Researcher: The target is a ketosteroid isomerase-like protein from Luteibacter: MLIVGTSAVAGECKDAASVVRAMFDAFNRHDAAAMVAAYAPDAELLSPDFCAPRRGHEDVRRTYQALFDDAPDIVDTIDEMVVQGDRVAVLFHSRGTAGGQPFEVPIAAFITVSDGLIVRDRSVFQPSPGACLP

The starting minibinder is: SEIERNIKRLKRVIELTKDPEDKAEYEKILKGIEKNLEKAREEGGHAGAVYISAIYNGFDPVFRDFRRKQ

Here is the predicted structure of the unmutated complex.
Amino acid sequence: MLIVGTSAVAGECKDAASVVRAMFDAFNRHDAAAMVAAYAPDAELLSPDFCAPRRGHEDVRRTYQALFDDAPDIVDTIDEMVVQGDRVAVLFHSRGTAGGQPFEVPIAAFITVSDGLIVRDRSVFQPSPGACLP
Amino acid sequence: SEIERNIKRLKRVIELTKDPEDKAEYEKILKGIEKNLEKAREEGGHAGAVYISAIYNGFDPVFRDFRRKQ
């Protein structure tokens, strides 16, 4: 009986799950620079409230640094992760306090990794500040 | 939007509130909501959702408290 081996993703490059877990670890350390390092410079960021994908490290870094400043107790807890090749689907919760009030947000994200970097991150959540819907 | 409508409603609640301690508390909550809304609009996405979730948690106890006191 021949054993079907798992496909070797470029063995020296991080697999998709490892890249995503490293990003969440950096988030939970509140290390915006380390988070950004997990993303390709031109990574596409998709969200219900974006009418077009956002791109680029500068927005990611600024956004998460501001978030850590505004919610210094924020923690992301992964509830479930599914991996298929270079794709990762993760369900997680963001919890903390901002503007004097607690928050708890369930988030689902579909993340694509290429050459050890996140190239696409599409997330859905509620509530949203607005939807780009007809 | 729903949040903007609820901000108007909260401002009305503050106007109608006679107890100065309640009024001051509601004004503090309104300031936090307005700050969170500005951040939600600036950031969007995951970060935006965080600010929005906190906004809703600011409204609920005030509206519940005000209604109970009517």
């Amino acid at each position: 009986m021949l054993i079907v081996g798992t496909s070797a993703v470029a063995g020296e490059c991080k697999d998709a799950a490892s890249v995503v877990r490293a990003m969440f670890d950096a988030f939970n350390r509140h290390d915006a620079a380390a988070m950004v390092a997990a993303y390709a410079p031109d990574a596409e960021l998709l969200s219900p409230d974006f009418c077009a994908p956002r791109r680029g490290h500068e927005d990611v870094r600024r956004t998460y640094q501001a978030l850590f400043d505004d919610a210094p107790d924020i923690v992301d807890t992964i509830d479930e992760m599914v991996v298929q090749g270079d794709r990762v689907a993760v369900l997680f919760h963001s919890r903390g306090t901002a503007g004097g009030q607690p928050f708890e947000v369930p988030i689902a994200a579909f993340i694509t990794v290429s050459d050890g970097l996140i190239v696409r991150d599409r997330s859905v959540f509620q509530p949203s500040p607005g939807a780009c819907l007809p | 939007s729903e949040i903007e409508r609820n901000i108007k409603r909260l401002k009305r609640v503050i106007e109608l509130t006679k107890d100065p301690e309640d009024k001051a508390e509601y004004e503090k909550i309104l300031k936090g909501i307005e700050k969170n809304l500005e951040k939600a609009r600036e950031e969007g996405g995951h970060a935006g959702a965080v600010y929005i979730s906190a906004i809703y948690n600011g409204f609920d106890p005030v509206f519940r408290d005000f209604r109970r006191k009517q």

Modeller: All structures and effects discussed here are computed predictions, untested by experiment.

Researcher: Binder His46 lies against target Phe27, Phe92 and Ile107 and hydrogen-bonds to Tyr64 and Ser94. Would mutating histidine 46 to lysine loosen the binder's grip?

Modeller: No, its predicted grip tightens, and this variant becomes the parent sequence. Lys46 touches target Ile107 and Phe125 and forms a salt bridge with Asp121. A long, positively tipped chain probably suits this partly nonpolar, partly acidic pocket.

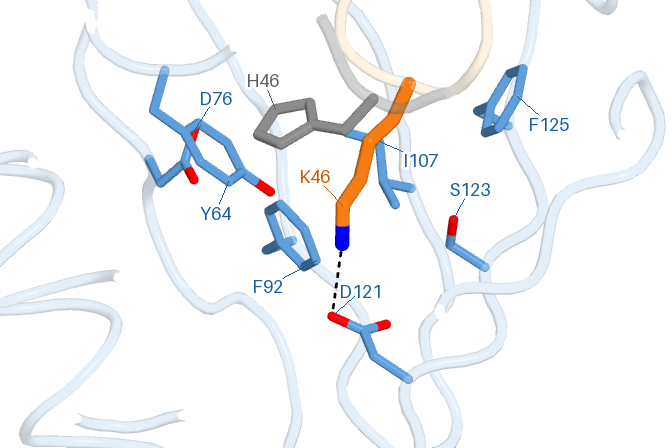
Histidine 46 to lysine, with the old side chain gray, the new one orange, and target residues including Ile107, Asp121 and Phe125 blue. Dashes in these pictures mark polar contacts in a single prediction; the text follows the consensus of the predictions, so the two can differ.

Researcher: Is binding lost with serine 1 to asparagine, asparagine 57 to serine and proline 61 to serine? Only Asn57 has a steady contact, hydrogen-bonding to target Pro102's backbone.

Modeller: No, predicted binding improves, and all three join the parent sequence. Ser57 keeps that bond and also nestles against target Pro102, Ser61 grazes target Gln101, and Asn1 stays free. Ser57 may fit better, but its effect isn't isolated.

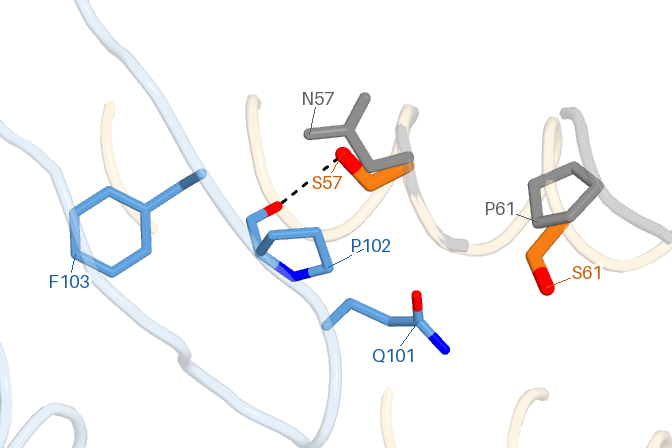
Asparagine 57 to serine and proline 61 to serine, near target Gln101 and Pro102.

Researcher: Binder Lys39 pairs with target Asp70, Glu43 bonds to target Arg54, Arg62 and Thr63, and Ser57 holds target Pro102. Is lysine 39 to tyrosine, glutamate 43 to leucine and serine 57 to aspartate better, worse or a tie?

Modeller: Far worse, as modelled. Tyr39 rests against target Asp70 and Leu43 against target Thr63 and Leu67, while Asp57 only brushes the surface. Lost salt bridges and hydrogen bonds probably contribute.

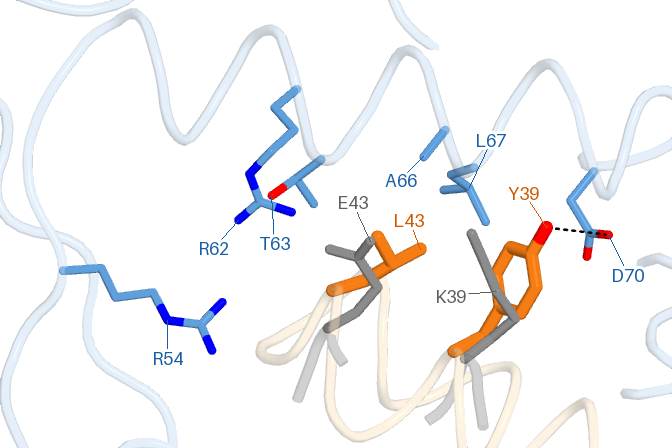
Glutamate 43 to leucine and lysine 39 to tyrosine, near target Arg62 and Asp70.

Researcher: Binder Val50 touches target Leu67 and Phe103, Tyr56 target Pro127, and Ser57 target Pro102. Do valine 50 to alanine, tyrosine 56 to lysine and serine 57 to leucine damage the interface?

Modeller: Yes, predicted binding suffers greatly. Lys56 still reaches target Pro127, but Ala50 loses target Leu67, and Leu57 trades target Pro102 for Phe103. Poorer nonpolar filling and a missing hydrogen bond may both matter.

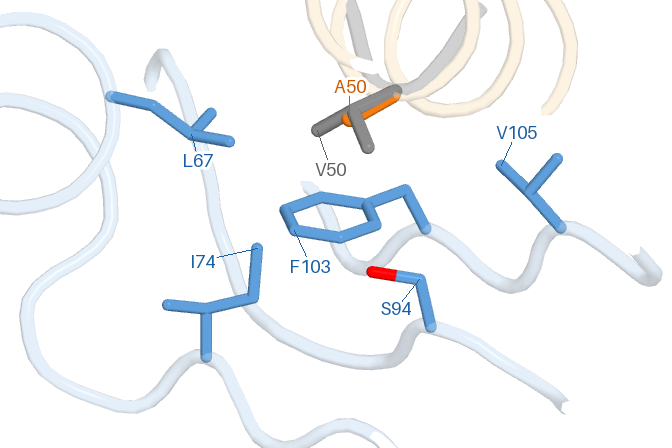
Valine 50 to alanine, near target Leu67 and Phe103.

Researcher: Binder Asn36 hydrogen-bonds to target Ala98's backbone. Is binding gained or reduced with asparagine 36 to leucine?

Modeller: Neither; predicted binding is about unchanged, so the parent sequence stays. Leu36 lies against target Ala98 and Gly99, perhaps offsetting the lost bond.

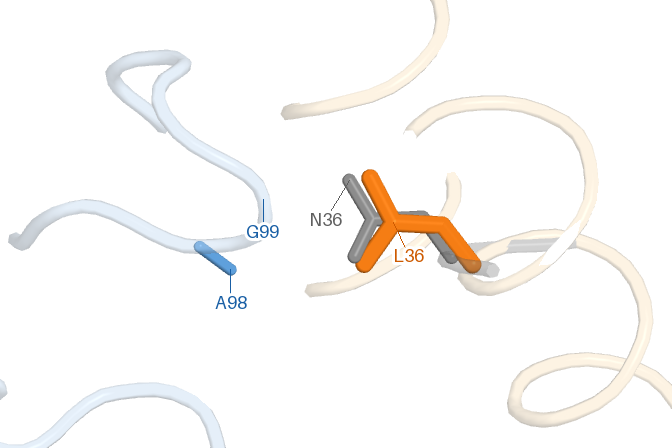
Asparagine 36 to leucine, near target Ala98 and Gly99.

Researcher: Binder Glu43's side chain bonds to target Arg62 and Thr63. Would glutamate 43 to isoleucine make binding weaker or stronger?

Modeller: Probably neither; the predictions are roughly equal, and Glu43 stays. Ile43 keeps only the backbone hydrogen bond to target Arg54, suggesting that those side-chain bonds add little overall.

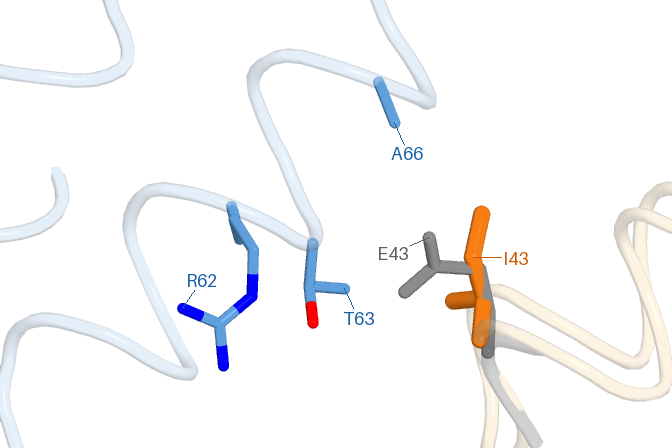
Glutamate 43 to isoleucine, near target Arg62 and Thr63.

Researcher: Binder Lys39 forms a salt bridge with target Asp70. Would the lysine 39 to glutamate variant lose grip?

Modeller: Yes, its modelled grip loosens sharply. Glu39 puts a negative charge beside target Asp70, likely replacing attraction with repulsion. Binder Lys46 also rearranges its contacts.

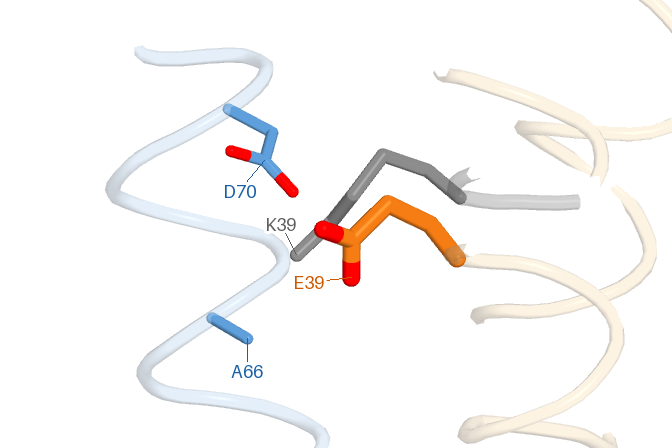
Lysine 39 to glutamate, near target Ala66 and Asp70.

Researcher: Binder Ala47 only grazes target Thr63 and Leu67. Is binding lost with alanine 47 to glycine?

Modeller: Yes, predicted binding declines steeply. Gly47 still brushes target Leu67, but binder Tyr51 loses that residue, and Glu43 loses its bond to target Arg54. Flexible glycine may destabilize the binder's third helix, where it sits.

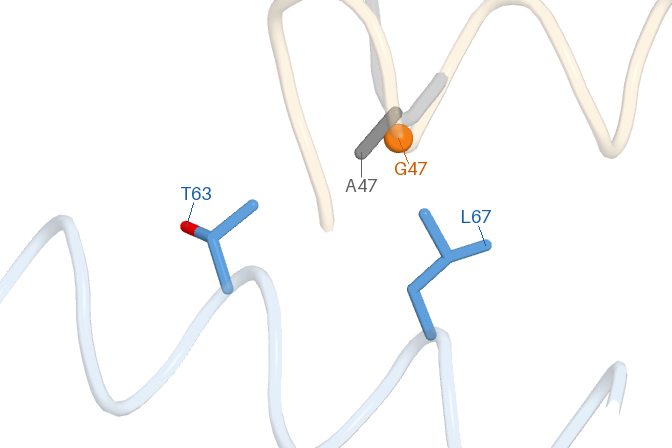
Alanine 47 to glycine, near target Thr63 and Leu67.

Researcher: Binder Val50 sits against target Leu67 and Phe103. How would you tag valine 50 to glutamate: better, worse or tie?

Modeller: Far worse in the prediction, with no reliable bound arrangement. Burying a charge in this nonpolar patch is probably costly.

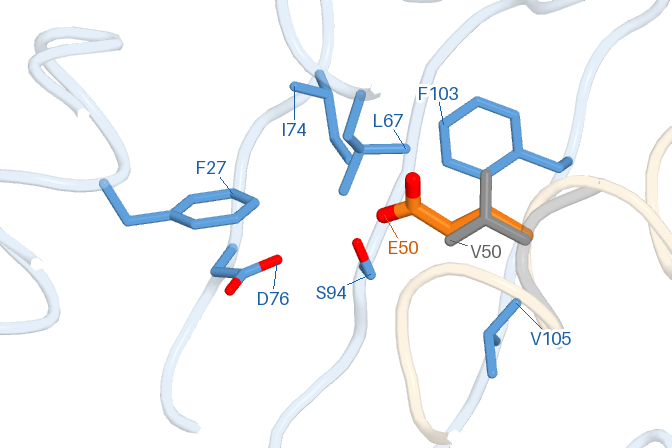
Valine 50 to glutamate, overlaid on the parent sequence's pose near target Leu67 and Phe103.

Researcher: Binder Ala49 touches target Phe125. Does alanine 49 to methionine harm the interface?

Modeller: Yes, binding is expected to suffer. Met49 additionally reaches target Pro127, while binder Ile52, Ser53 and Tyr56 all lose it. The longer chain seems to crowd out its neighbours.

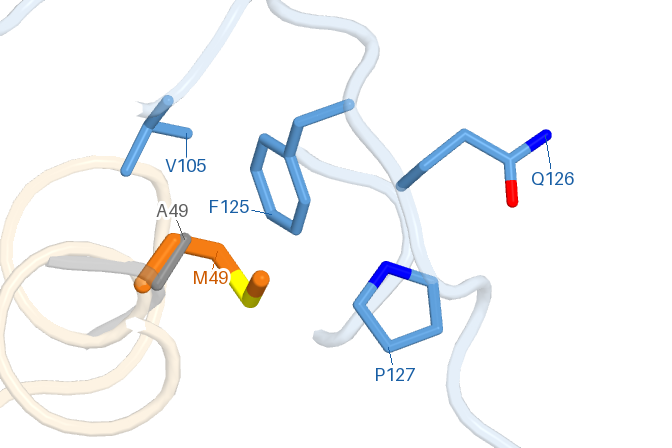
Alanine 49 to methionine, near target Phe125 and Pro127.

Researcher: Binder Lys46 bonds to target Asp121 and Ser123, Tyr51 contacts target Leu67 and Asp70, and Gly58 skims target Gln101. Is binding gained or reduced with lysine 46 to tryptophan, tyrosine 51 to leucine and glycine 58 to threonine?

Modeller: Greatly reduced, by prediction, and the binder's placement becomes uncertain. Bulky, uncharged tryptophan may not suit the pocket, though the other mutations could contribute.

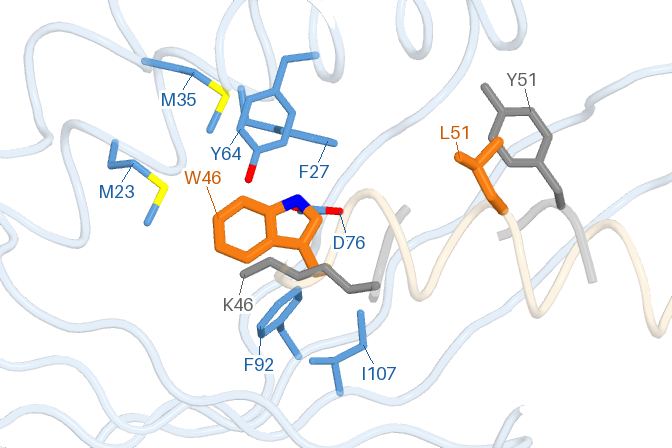
Lysine 46 to tryptophan and tyrosine 51 to leucine, with target Phe27, Tyr64 and Ile107.

Researcher: Binder Ala54 fits against target Ala98 and Gln101. Would the alanine 54 to asparagine variant bind more weakly or more strongly?

Modeller: Much more weakly, the prediction suggests. Asn54 hardly meets those residues, and the binder shifts, losing bonds to target Ala98, Asp49 and Asp121. There is probably too little room for asparagine.

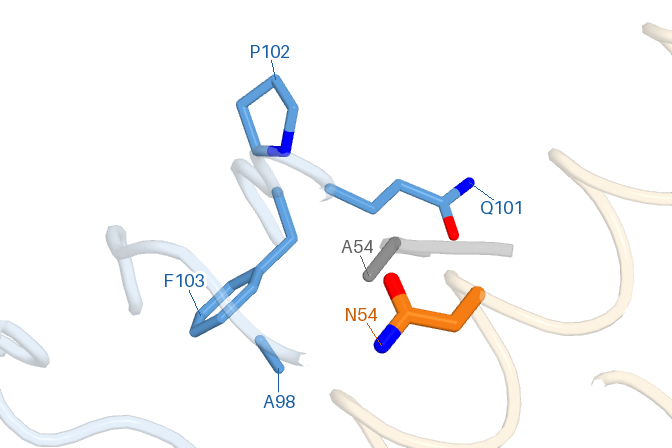
Alanine 54 to asparagine, near target Ala98, Gln101 and Phe103.

Researcher: Binder Gly32 skims target Gly99, Ser53 contacts target Phe103, Pro127 and Glu104's backbone, and Ala54 meets target Ala98 and Gln101. Would glycine 32 to serine, serine 53 to valine and alanine 54 to aspartate loosen the grip?

Modeller: Yes, the predicted grip loosens drastically, leaving no dependable pose. Valine lacks serine's hydrogen-bonding hydroxyl, and aspartate may crowd a tight spot, but the effects can't be separated.

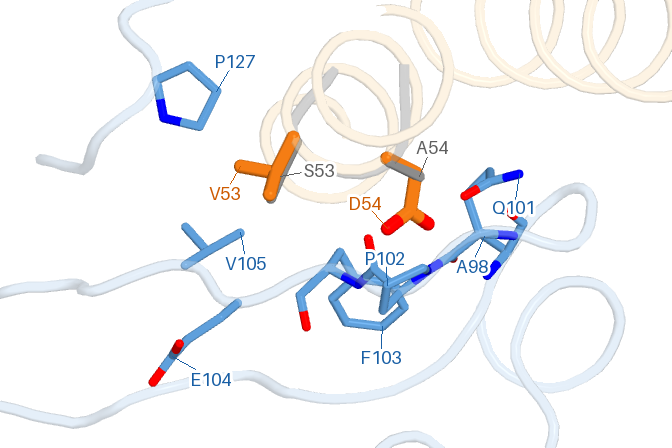
Serine 53 to valine and alanine 54 to aspartate, overlaid on the parent sequence's pose near target Ala98, Phe103 and Glu104.

Researcher: Binder Asn36 bonds to target Ala98, Tyr51 contacts target Leu67 and Asp70, and Ile52 touches target Pro127. Is binding lost with asparagine 36 to histidine, tyrosine 51 to asparagine and isoleucine 52 to leucine?

Modeller: No, predicted binding is roughly preserved, and the parent sequence stays. His36 keeps the backbone bond, Asn51 makes no lasting contact, and Leu52 extends to target Ser128 and Pro129. Gains may balance losses, which include binder Lys46's salt bridge.

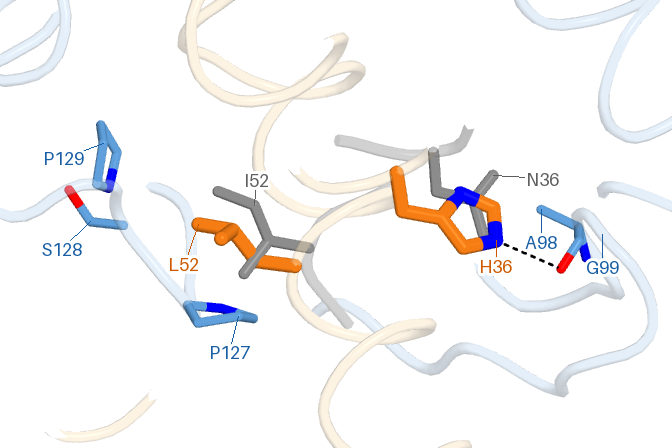
Isoleucine 52 to leucine and asparagine 36 to histidine, near target Pro127 and Ala98.

Researcher: Binder Lys46 pairs with target Asp121, Ala47 grazes target Thr63 and Leu67, and Gly58 target Gln101. Better, worse or tie for lysine 46 to phenylalanine, alanine 47 to leucine and glycine 58 to valine?

Modeller: Far worse, as computed, with no trustworthy placement. Each mutation adds bulk and the pocket's lysine charge disappears; either could be responsible.

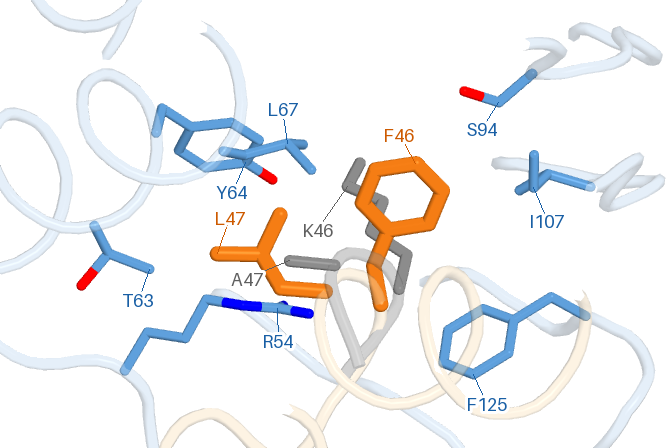
Lysine 46 to phenylalanine and alanine 47 to leucine, with target Tyr64, Leu67 and Ile107.

Researcher: Binder Ser61 lightly brushes target Gln101. Does serine 61 to leucine damage the interface?

Modeller: No, binding is expected to hold about level, and Ser61 stays. Leu61 makes the same glancing contact, so the position is probably peripheral.

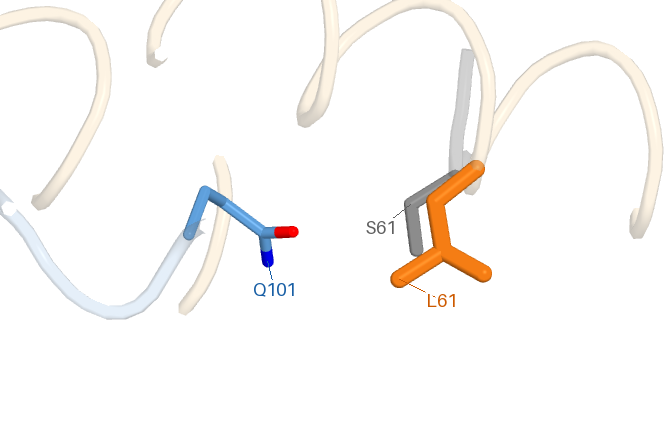
Serine 61 to leucine, near target Gln101.

Researcher: Binder Lys35 has no steady partner, Glu42 skims target Arg62, and Gly44 skims target Asp49 and Phe50. Is binding gained or reduced with lysine 35 to asparagine, glutamate 42 to tryptophan and glycine 44 to tyrosine?

Modeller: Sharply reduced in the prediction, with no convincing pose. Those faint contacts don't explain it, though the binder's loop may need glycine's flexibility.

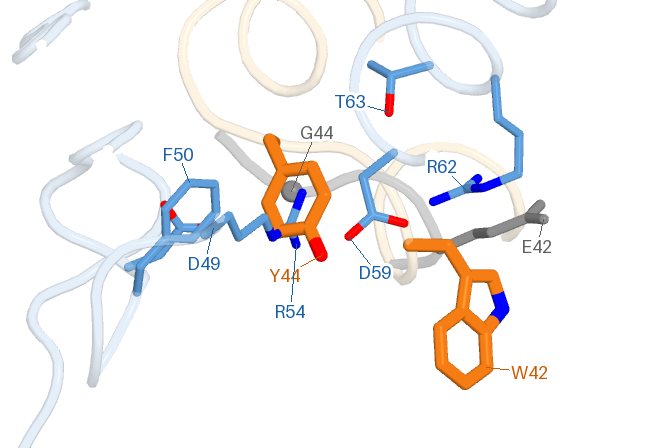
Glycine 44 to tyrosine and glutamate 42 to tryptophan, overlaid on the parent sequence's pose near target Asp49, Phe50 and Arg62.

Researcher: Which design comes out best?

Modeller: The one carrying histidine 46 to lysine, serine 1 to asparagine, asparagine 57 to serine and proline 61 to serine. It has a confidently modelled interface and is predicted to bind far better than the start: NEIERNIKRLKRVIELTKDPEDKAEYEKILKGIEKNLEKAREEGGKAGAVYISAIYSGFDSVFRDFRRKQ

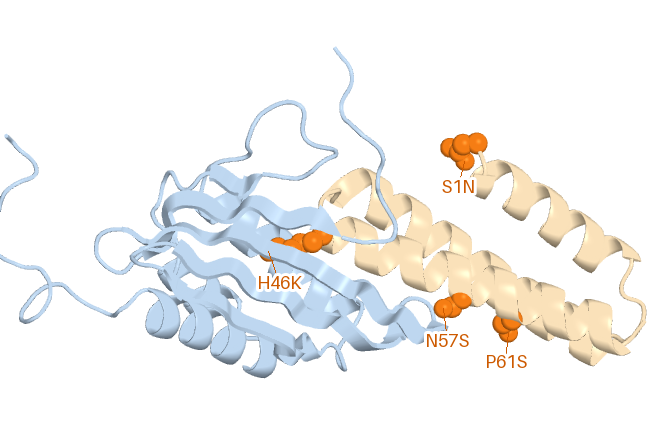
The final complex, with the target pale blue, the binder pale orange and side chains that differ from the start as orange spheres.

Researcher: What does this target want from a binder?

Modeller: The predictions favor an interface built on the binder's third helix. Lysine at 46 suits the pocket containing target Asp121, and nonpolar valine at 50 covers target Leu67 and Phe103. Alanines at 47, 49 and 54 appear to allow a close fit. Serines at 53 and 57 hydrogen-bond to the target backbone, though neither is mutated alone. From the second helix, lysine at 39 complements target Asp70.

Binder positions 36, 43 and 61 tolerate the single mutations tried. The predictions argue against negative charge at 39 or 50, glycine at 47, larger side chains at 49 or 54 and, less certainly, tryptophan or phenylalanine at 46.